Scientist: The target is a META domain-containing protein from Lentzea, possibly just one domain of it: MRELEGAWTVDGLVADGDVSPLPAGVKATISFEEGRIHVHGGCNSGSADGCEVDGRTITFGPLVSTLMLCGPDEMAVEHAVFTVLGRGEVTYRVDGEAVTLTNAEGAGLRLRR

The starting nanobody, numbered sequentially along the chain, is: QVQLQESGGGLVQAGGSLRLSCAASGNTFRIAATGWYRQAPGKEREFVASITRGGRTNYADSVKGRFTISRDNAKNTVYLQMNSLKPEDTAVYYCAVFDLLTDRPYDYRIYWGQGTQVTVSS

Here is the predicted structure of the unmutated complex.
Amino acid sequence: MRELEGAWTVDGLVADGDVSPLPAGVKATISFEEGRIHVHGGCNSGSADGCEVDGRTITFGPLVSTLMLCGPDEMAVEHAVFTVLGRGEVTYRVDGEAVTLTNAEGAGLRLRR
Amino acid sequence: QVQLQESGGGLVQAGGSLRLSCAASGNTFRIAATGWYRQAPGKEREFVASITRGGRTNYADSVKGRFTISRDNAKNTVYLQMNSLKPEDTAVYYCAVFDLLTDRPYDYRIYWGQGTQVTVSS
């Protein structure tokens, strides 16, 4: 868990092995602190408790968030981010300064500090 | 399912006003937010305004101070009052709802109306 601690910027959305950048002007973040995940998906922000790491698997409790509507690009990024996190389990891979989170369905997020 | 009916569009001169309505029917119990979007010919659809179930509003910068979103819960209807209209407000206006499919906030669908034309002449 120590290597994941702190704030990360989402700089890519992973699907089918490809990484796509976020639309211009959309910011999404994830942070790991004190057994919690905090996320800003582009429009809404949320968190989950019970964050634990076993090997390269991260598990966490139900994600709760605000429920606003924003512009189409923000909503599209948020949908992708929350889809990756929505089942409460991801695996991670470290590639230099980047970390990639992937769920069991192959959707993922590329993170940078 | 949720069905949306927009109304209130039309032709108006610059400086005028229109009020759009979005009436929701069907399973409306889990609608968390309702909003308005617009799309001009040849442009991408853009956000205009939204209101949450709790009454929190959000506006695009281009319409702040001119447009007001409101809700009548008894009629399941959301209104967009558009004042000081400009030719650049000309677009098809779409109502959208953020509808939760379960009690889990990430299990949702966005439903769209068919749109109503607003034309602002100079």

Colleague: Every structure and outcome here is a computed picture of the interface, and none is a laboratory measurement.

Scientist: The first round is A32V, in the binder's CDR1. What happens?

Colleague: It is predicted to destabilize the complex greatly. A32 rests against the target's L67, while the valine variant has no reliable binding pose. Branching so near the backbone may fit poorly here.

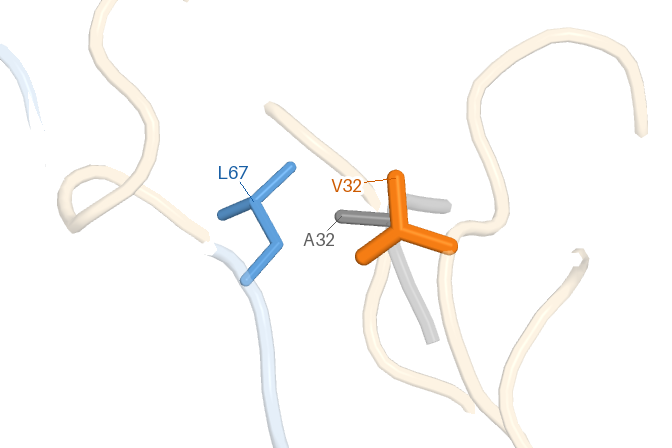
A32V beside the target's L67, with the old side chain gray, the new one orange and target residues blue. The close-ups each come from a single predicted structure, whose polar contacts are dashed; the text counts only contacts that most of the models share.

Scientist: What about R56Y/P105V, in CDR2 and CDR3?

Colleague: The pair is predicted to stabilize the complex and becomes the incumbent. Y56 only grazes the target's M68, which R56 lay against. Where P105 skimmed target residues L63 to L67, V105 settles against L67, and binder Y108 gains contact with target H79. Closer hydrophobic packing may help, but neither replacement can be credited alone.

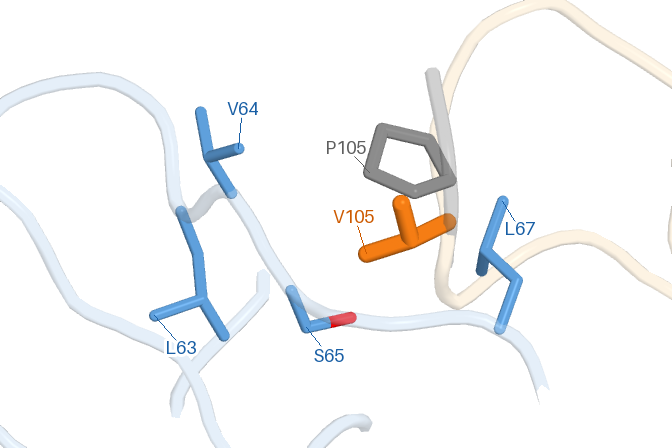
P105V with the target's L63, V64, S65 and L67.

Scientist: And T28I, in CDR1?

Colleague: The prediction is a less stable complex. Neither side chain keeps hold of the target, and the only gain is binder Y37 touching target G71, so the contacts don't explain it.

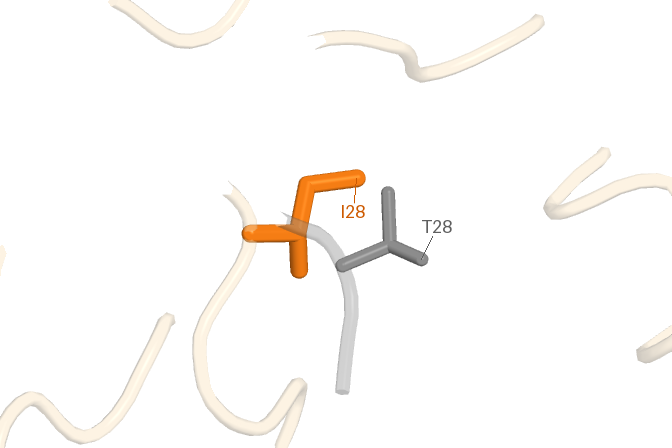
T28I, with the old binder laid onto the new pose and no target residue close enough to draw.

Scientist: How does A32S/Y56R compare with the incumbent?

Colleague: Together they are predicted to destabilize the complex. Serine still meets the target's L67, and arginine restores fuller contact with its M68. A hydroxyl beside leucine may be unwelcome, or the tyrosine may be missed.

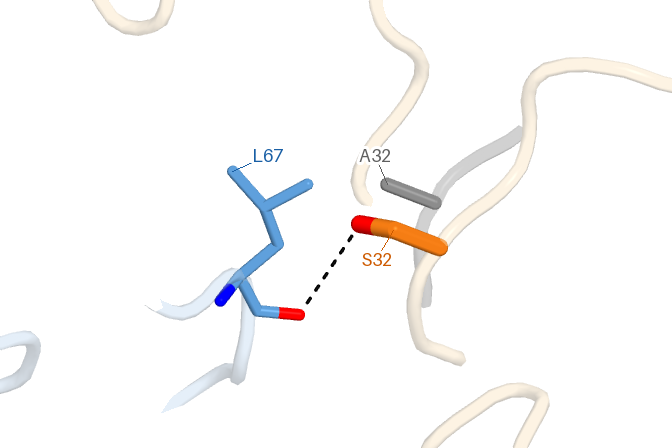
A32S next to the target's L67.

Scientist: Next is T52I/Y56L, both in CDR2.

Colleague: A large destabilization is predicted. In the incumbent, T52 lies against the target's M68 and Y56 brushes it. Although both new side chains could suit methionine chemically, no dependable pose emerges, and either could be responsible.

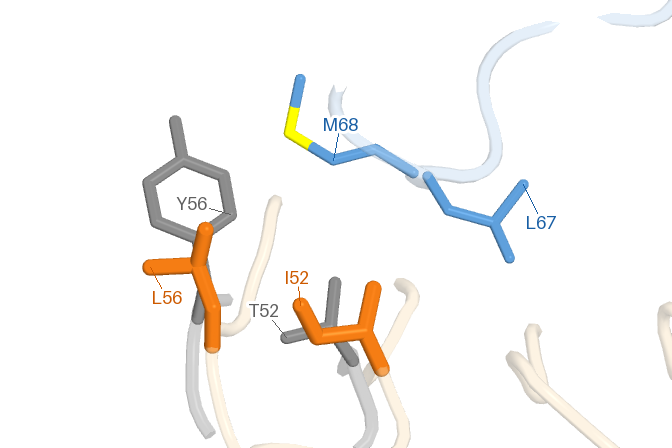
T52I/Y56L with the target's L67 and M68.

Scientist: What does S50F do in the same loop?

Colleague: It is expected to destabilize the complex severely, leaving the pose uncertain. S50 touches the target's L69 and hydrogen-bonds to its backbone. Phenylalanine removes the hydroxyl and probably adds more bulk than the site can hold.

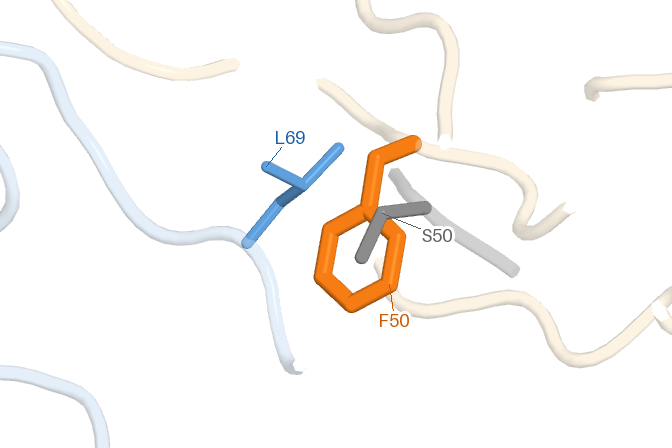
S50F beside the target's L69.

Scientist: And T52Y on its own?

Colleague: The modelled complex is far less stable. Threonine's contact with the target's M68 gives way to no trustworthy arrangement at all, which suggests too little room for a ring.

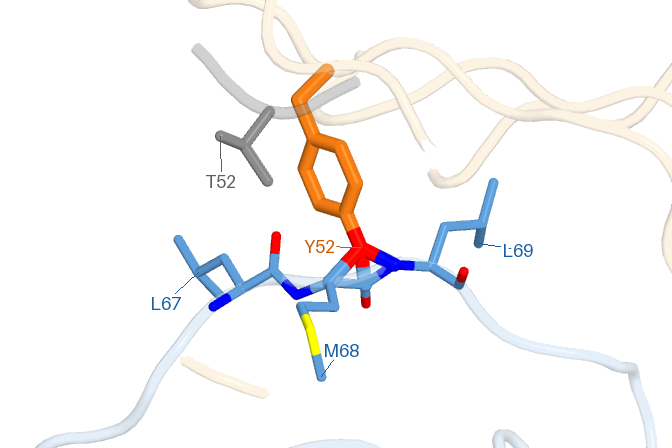
T52Y with the target's L67, M68 and L69.

Scientist: How about A32R/I110M, in CDR1 and CDR3?

Colleague: This round is predicted to destabilize the complex heavily, with no clear pose. A32 contacts the target's L67, and I110 only just reaches its L69. Putting a charge against leucine could be costly, though the two effects can't be separated.

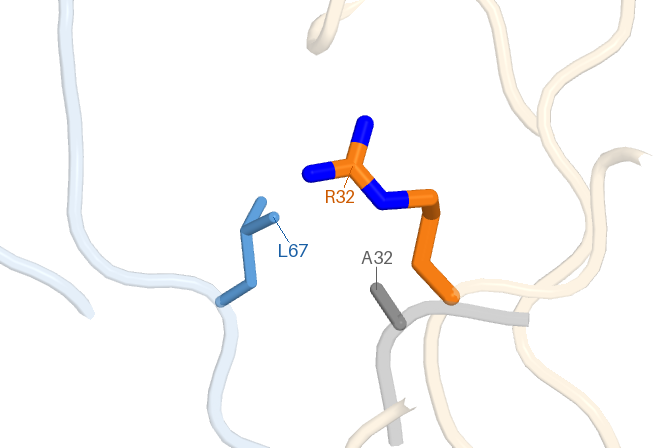
A32R near the target's L67.

Scientist: What follows from Y108R, in CDR3?

Colleague: It is predicted to stabilize the complex, giving a new incumbent. Tyrosine leaned on the target's H79, whereas arginine hydrogen-bonds to its S65 and forms a salt bridge with its E78. This polar patch seems to suit a long hydrogen-bond donor.

Other contacts shift too. Binder V105 moves from target L67 to L63 and G86, binder Y106 leaves target F82, and binder N58 loses its hydrogen bond to the target's L69 backbone.

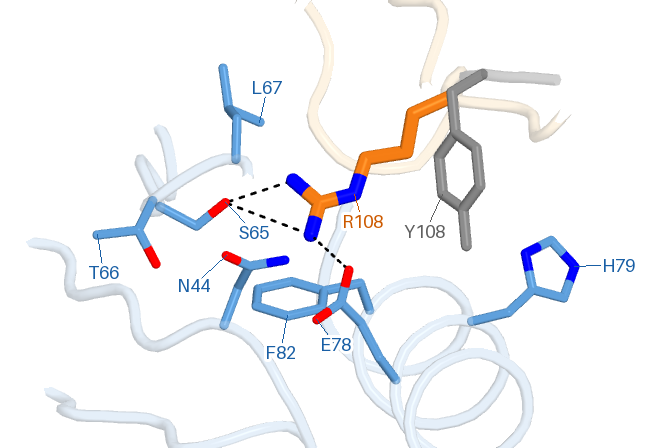
Y108R among target residues including S65, E78, H79 and F82.

Scientist: Back in CDR1, what about A33M?

Colleague: The prediction is strong destabilization. Alanine nestles against the target's L69, but with methionine the binder can't be placed with confidence. The longer chain probably crowds that leucine.

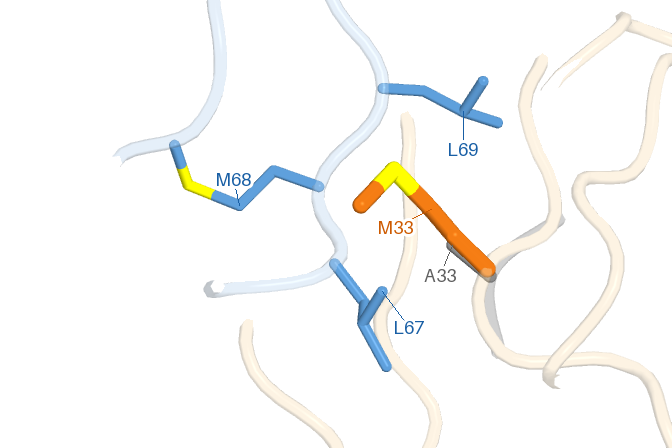
A33M laid onto the earlier design's pose, with the target's L67, M68 and L69.

Scientist: And the neighbouring replacement, A32M?

Colleague: Predicted stability is about unchanged, so the incumbent stays. Methionine keeps alanine's contact with the target's L67, while binder A33 gains and binder F98 loses contact with target M68. Size alone therefore can't explain this position. A flexible, unbranched, nonpolar chain may fit where valine does not.

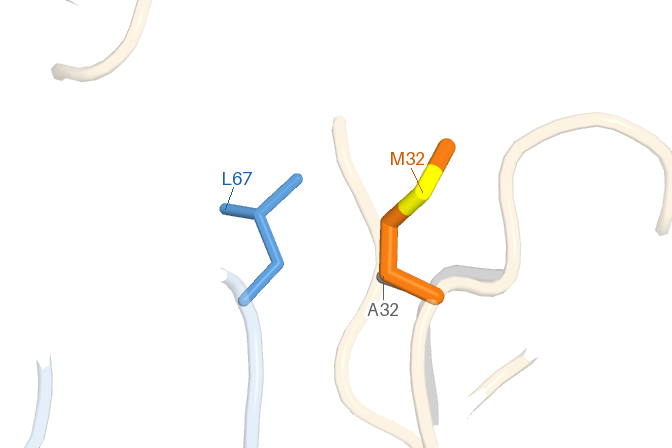
A32M beside the target's L67.

Scientist: What does F98R do in CDR3?

Colleague: It is predicted to leave stability much as it is, and isn't kept. F98 touches the target's L67, M68, L69 and M75. Arginine retains both leucines and loses M75, while hydrogen-bonding to the M68 backbone and pairing with target E78. Binder Y37 also slips off target G71 and P72. The polar gains may simply offset the lost packing.

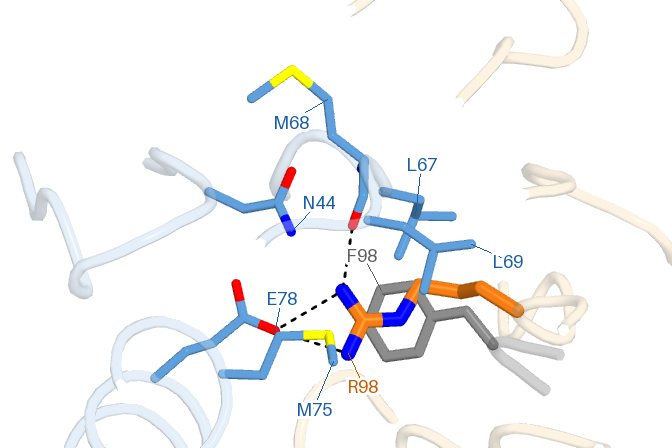
F98R with target residues including L67, M68, L69, M75 and E78.

Scientist: How does T52K fare in CDR2?

Colleague: It is predicted to destabilize the complex sharply, and no convincing pose remains. T52 now only grazes the target's L67 and M68, yet every replacement tried there is larger and fares badly. Threonine may fit a tight space or help shape its loop.

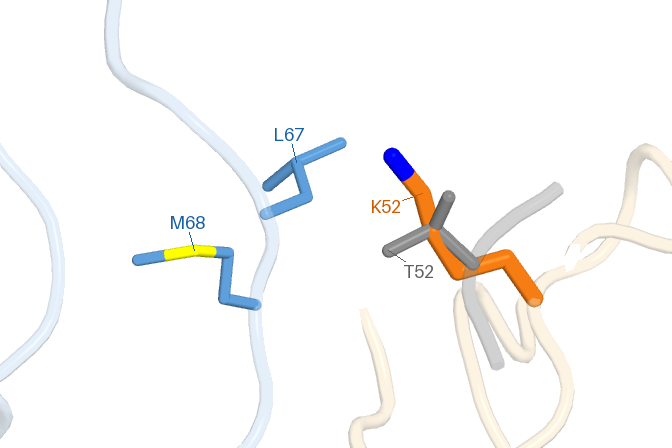
T52K near the target's L67 and M68.

Scientist: And Y106D, in CDR3?

Colleague: A large stabilization is predicted, making this the incumbent. Tyrosine lay against the target's G86 and R87 and hydrogen-bonded to R87. Aspartate keeps the G86 contact and forms a salt bridge with R87. That charge pairing plausibly drives the gain, even though binder R108 loses its bridge to target E78, and binder F98 and V105 each shed a contact.

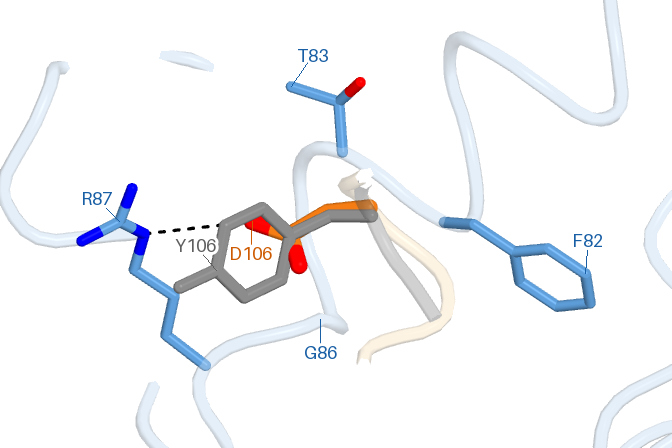
Y106D with the target's F82, T83, G86 and R87.

Scientist: What about D99Y, also in CDR3?

Colleague: This replacement is predicted to stabilize the complex and is carried forward. Neither residue contacts the target consistently, but binder S50 regains its hydrogen bond to the target's L69 backbone. The effect may be indirect, perhaps through loop shape.

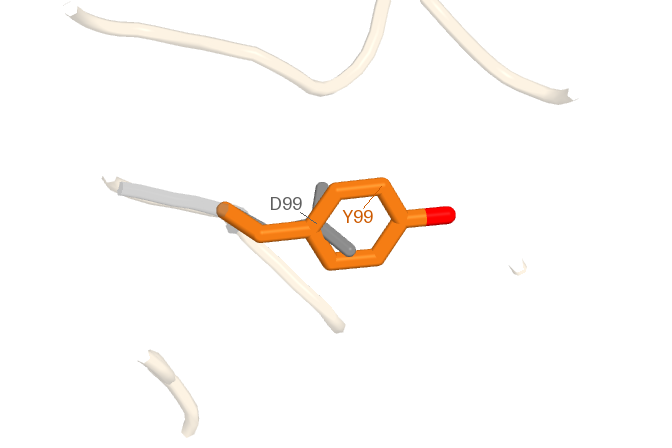
D99Y, with no target residue close enough to draw.

Scientist: What happens with R108Y on that background?

Colleague: The reversal is predicted to destabilize the complex. It trades arginine's hydrogen bond to target S65 for contact with target H79. Binder D106 shifts toward target F82 and T83 and loses its bridge to R87, while binder I110 leaves target L69 and M75. Binder N58's restored hydrogen bond apparently can't compensate. Arginine may help hold CDR3 in register.

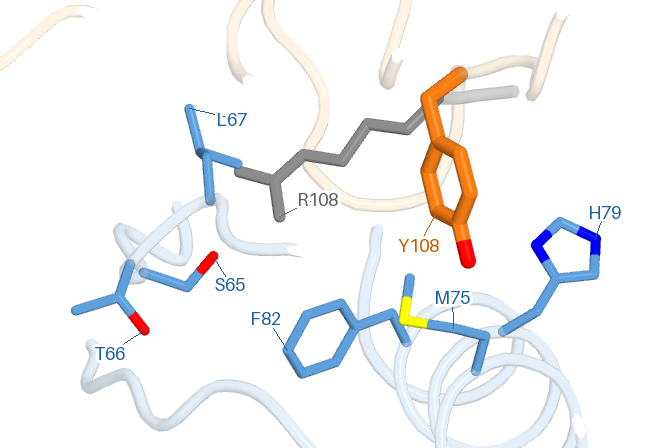
R108Y among target residues including S65, L67, M75, H79 and F82.

Scientist: Which design comes out best overall?

Colleague: The one carrying R56Y/D99Y/P105V/Y106D/Y108R, which has a confidently modelled interface and is predicted to form a far more stable complex than the starting nanobody.

Its sequence is: QVQLQESGGGLVQAGGSLRLSCAASGNTFRIAATGWYRQAPGKEREFVASITRGGYTNYADSVKGRFTISRDNAKNTVYLQMNSLKPEDTAVYYCAVFYLLTDRVDDRRIYWGQGTQVTVSS

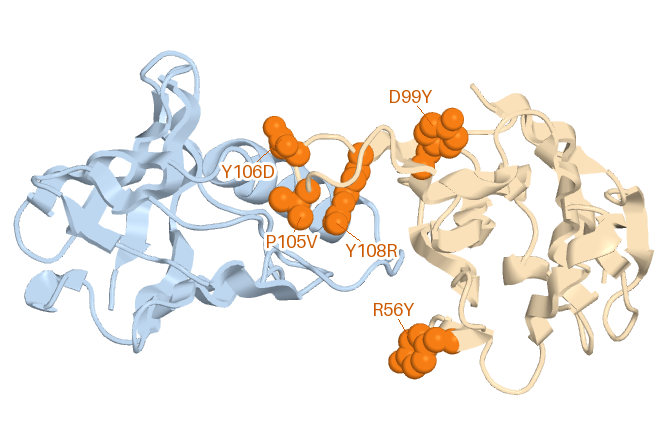
The whole final complex, with the target pale blue, the binder pale orange and the side chains that differ from the start as orange spheres.

Scientist: So what does this target want from a binder?

Colleague: The predictions favor a close fit around the target's loop from L67 to P72. The binder offers small A32 and A33 to the leucines, T52 and Y56 to M68, and hydrophobic F98, L100 and I110 to the patch of L67, L69 and M75. Its S50 and framework Y37 hydrogen-bond to the loop's backbone, with F47 alongside.

Farther along CDR3, they favor aspartate at 106 facing the target's R87 and arginine at 108 reaching its S65, while binder V105 covers target L63 and F82. Tyrosine is preferred to aspartate at 99, without direct contact.

They disfavor bulkier side chains at binder positions 33, 50 and 52, valine at 32 and isoleucine at 28. Methionine at 32 and arginine at 98 are tolerated without gain. Like charges still sit close together, binder E44 by target D73 and binder R104 by target R87, and replacing those binder residues remains untested.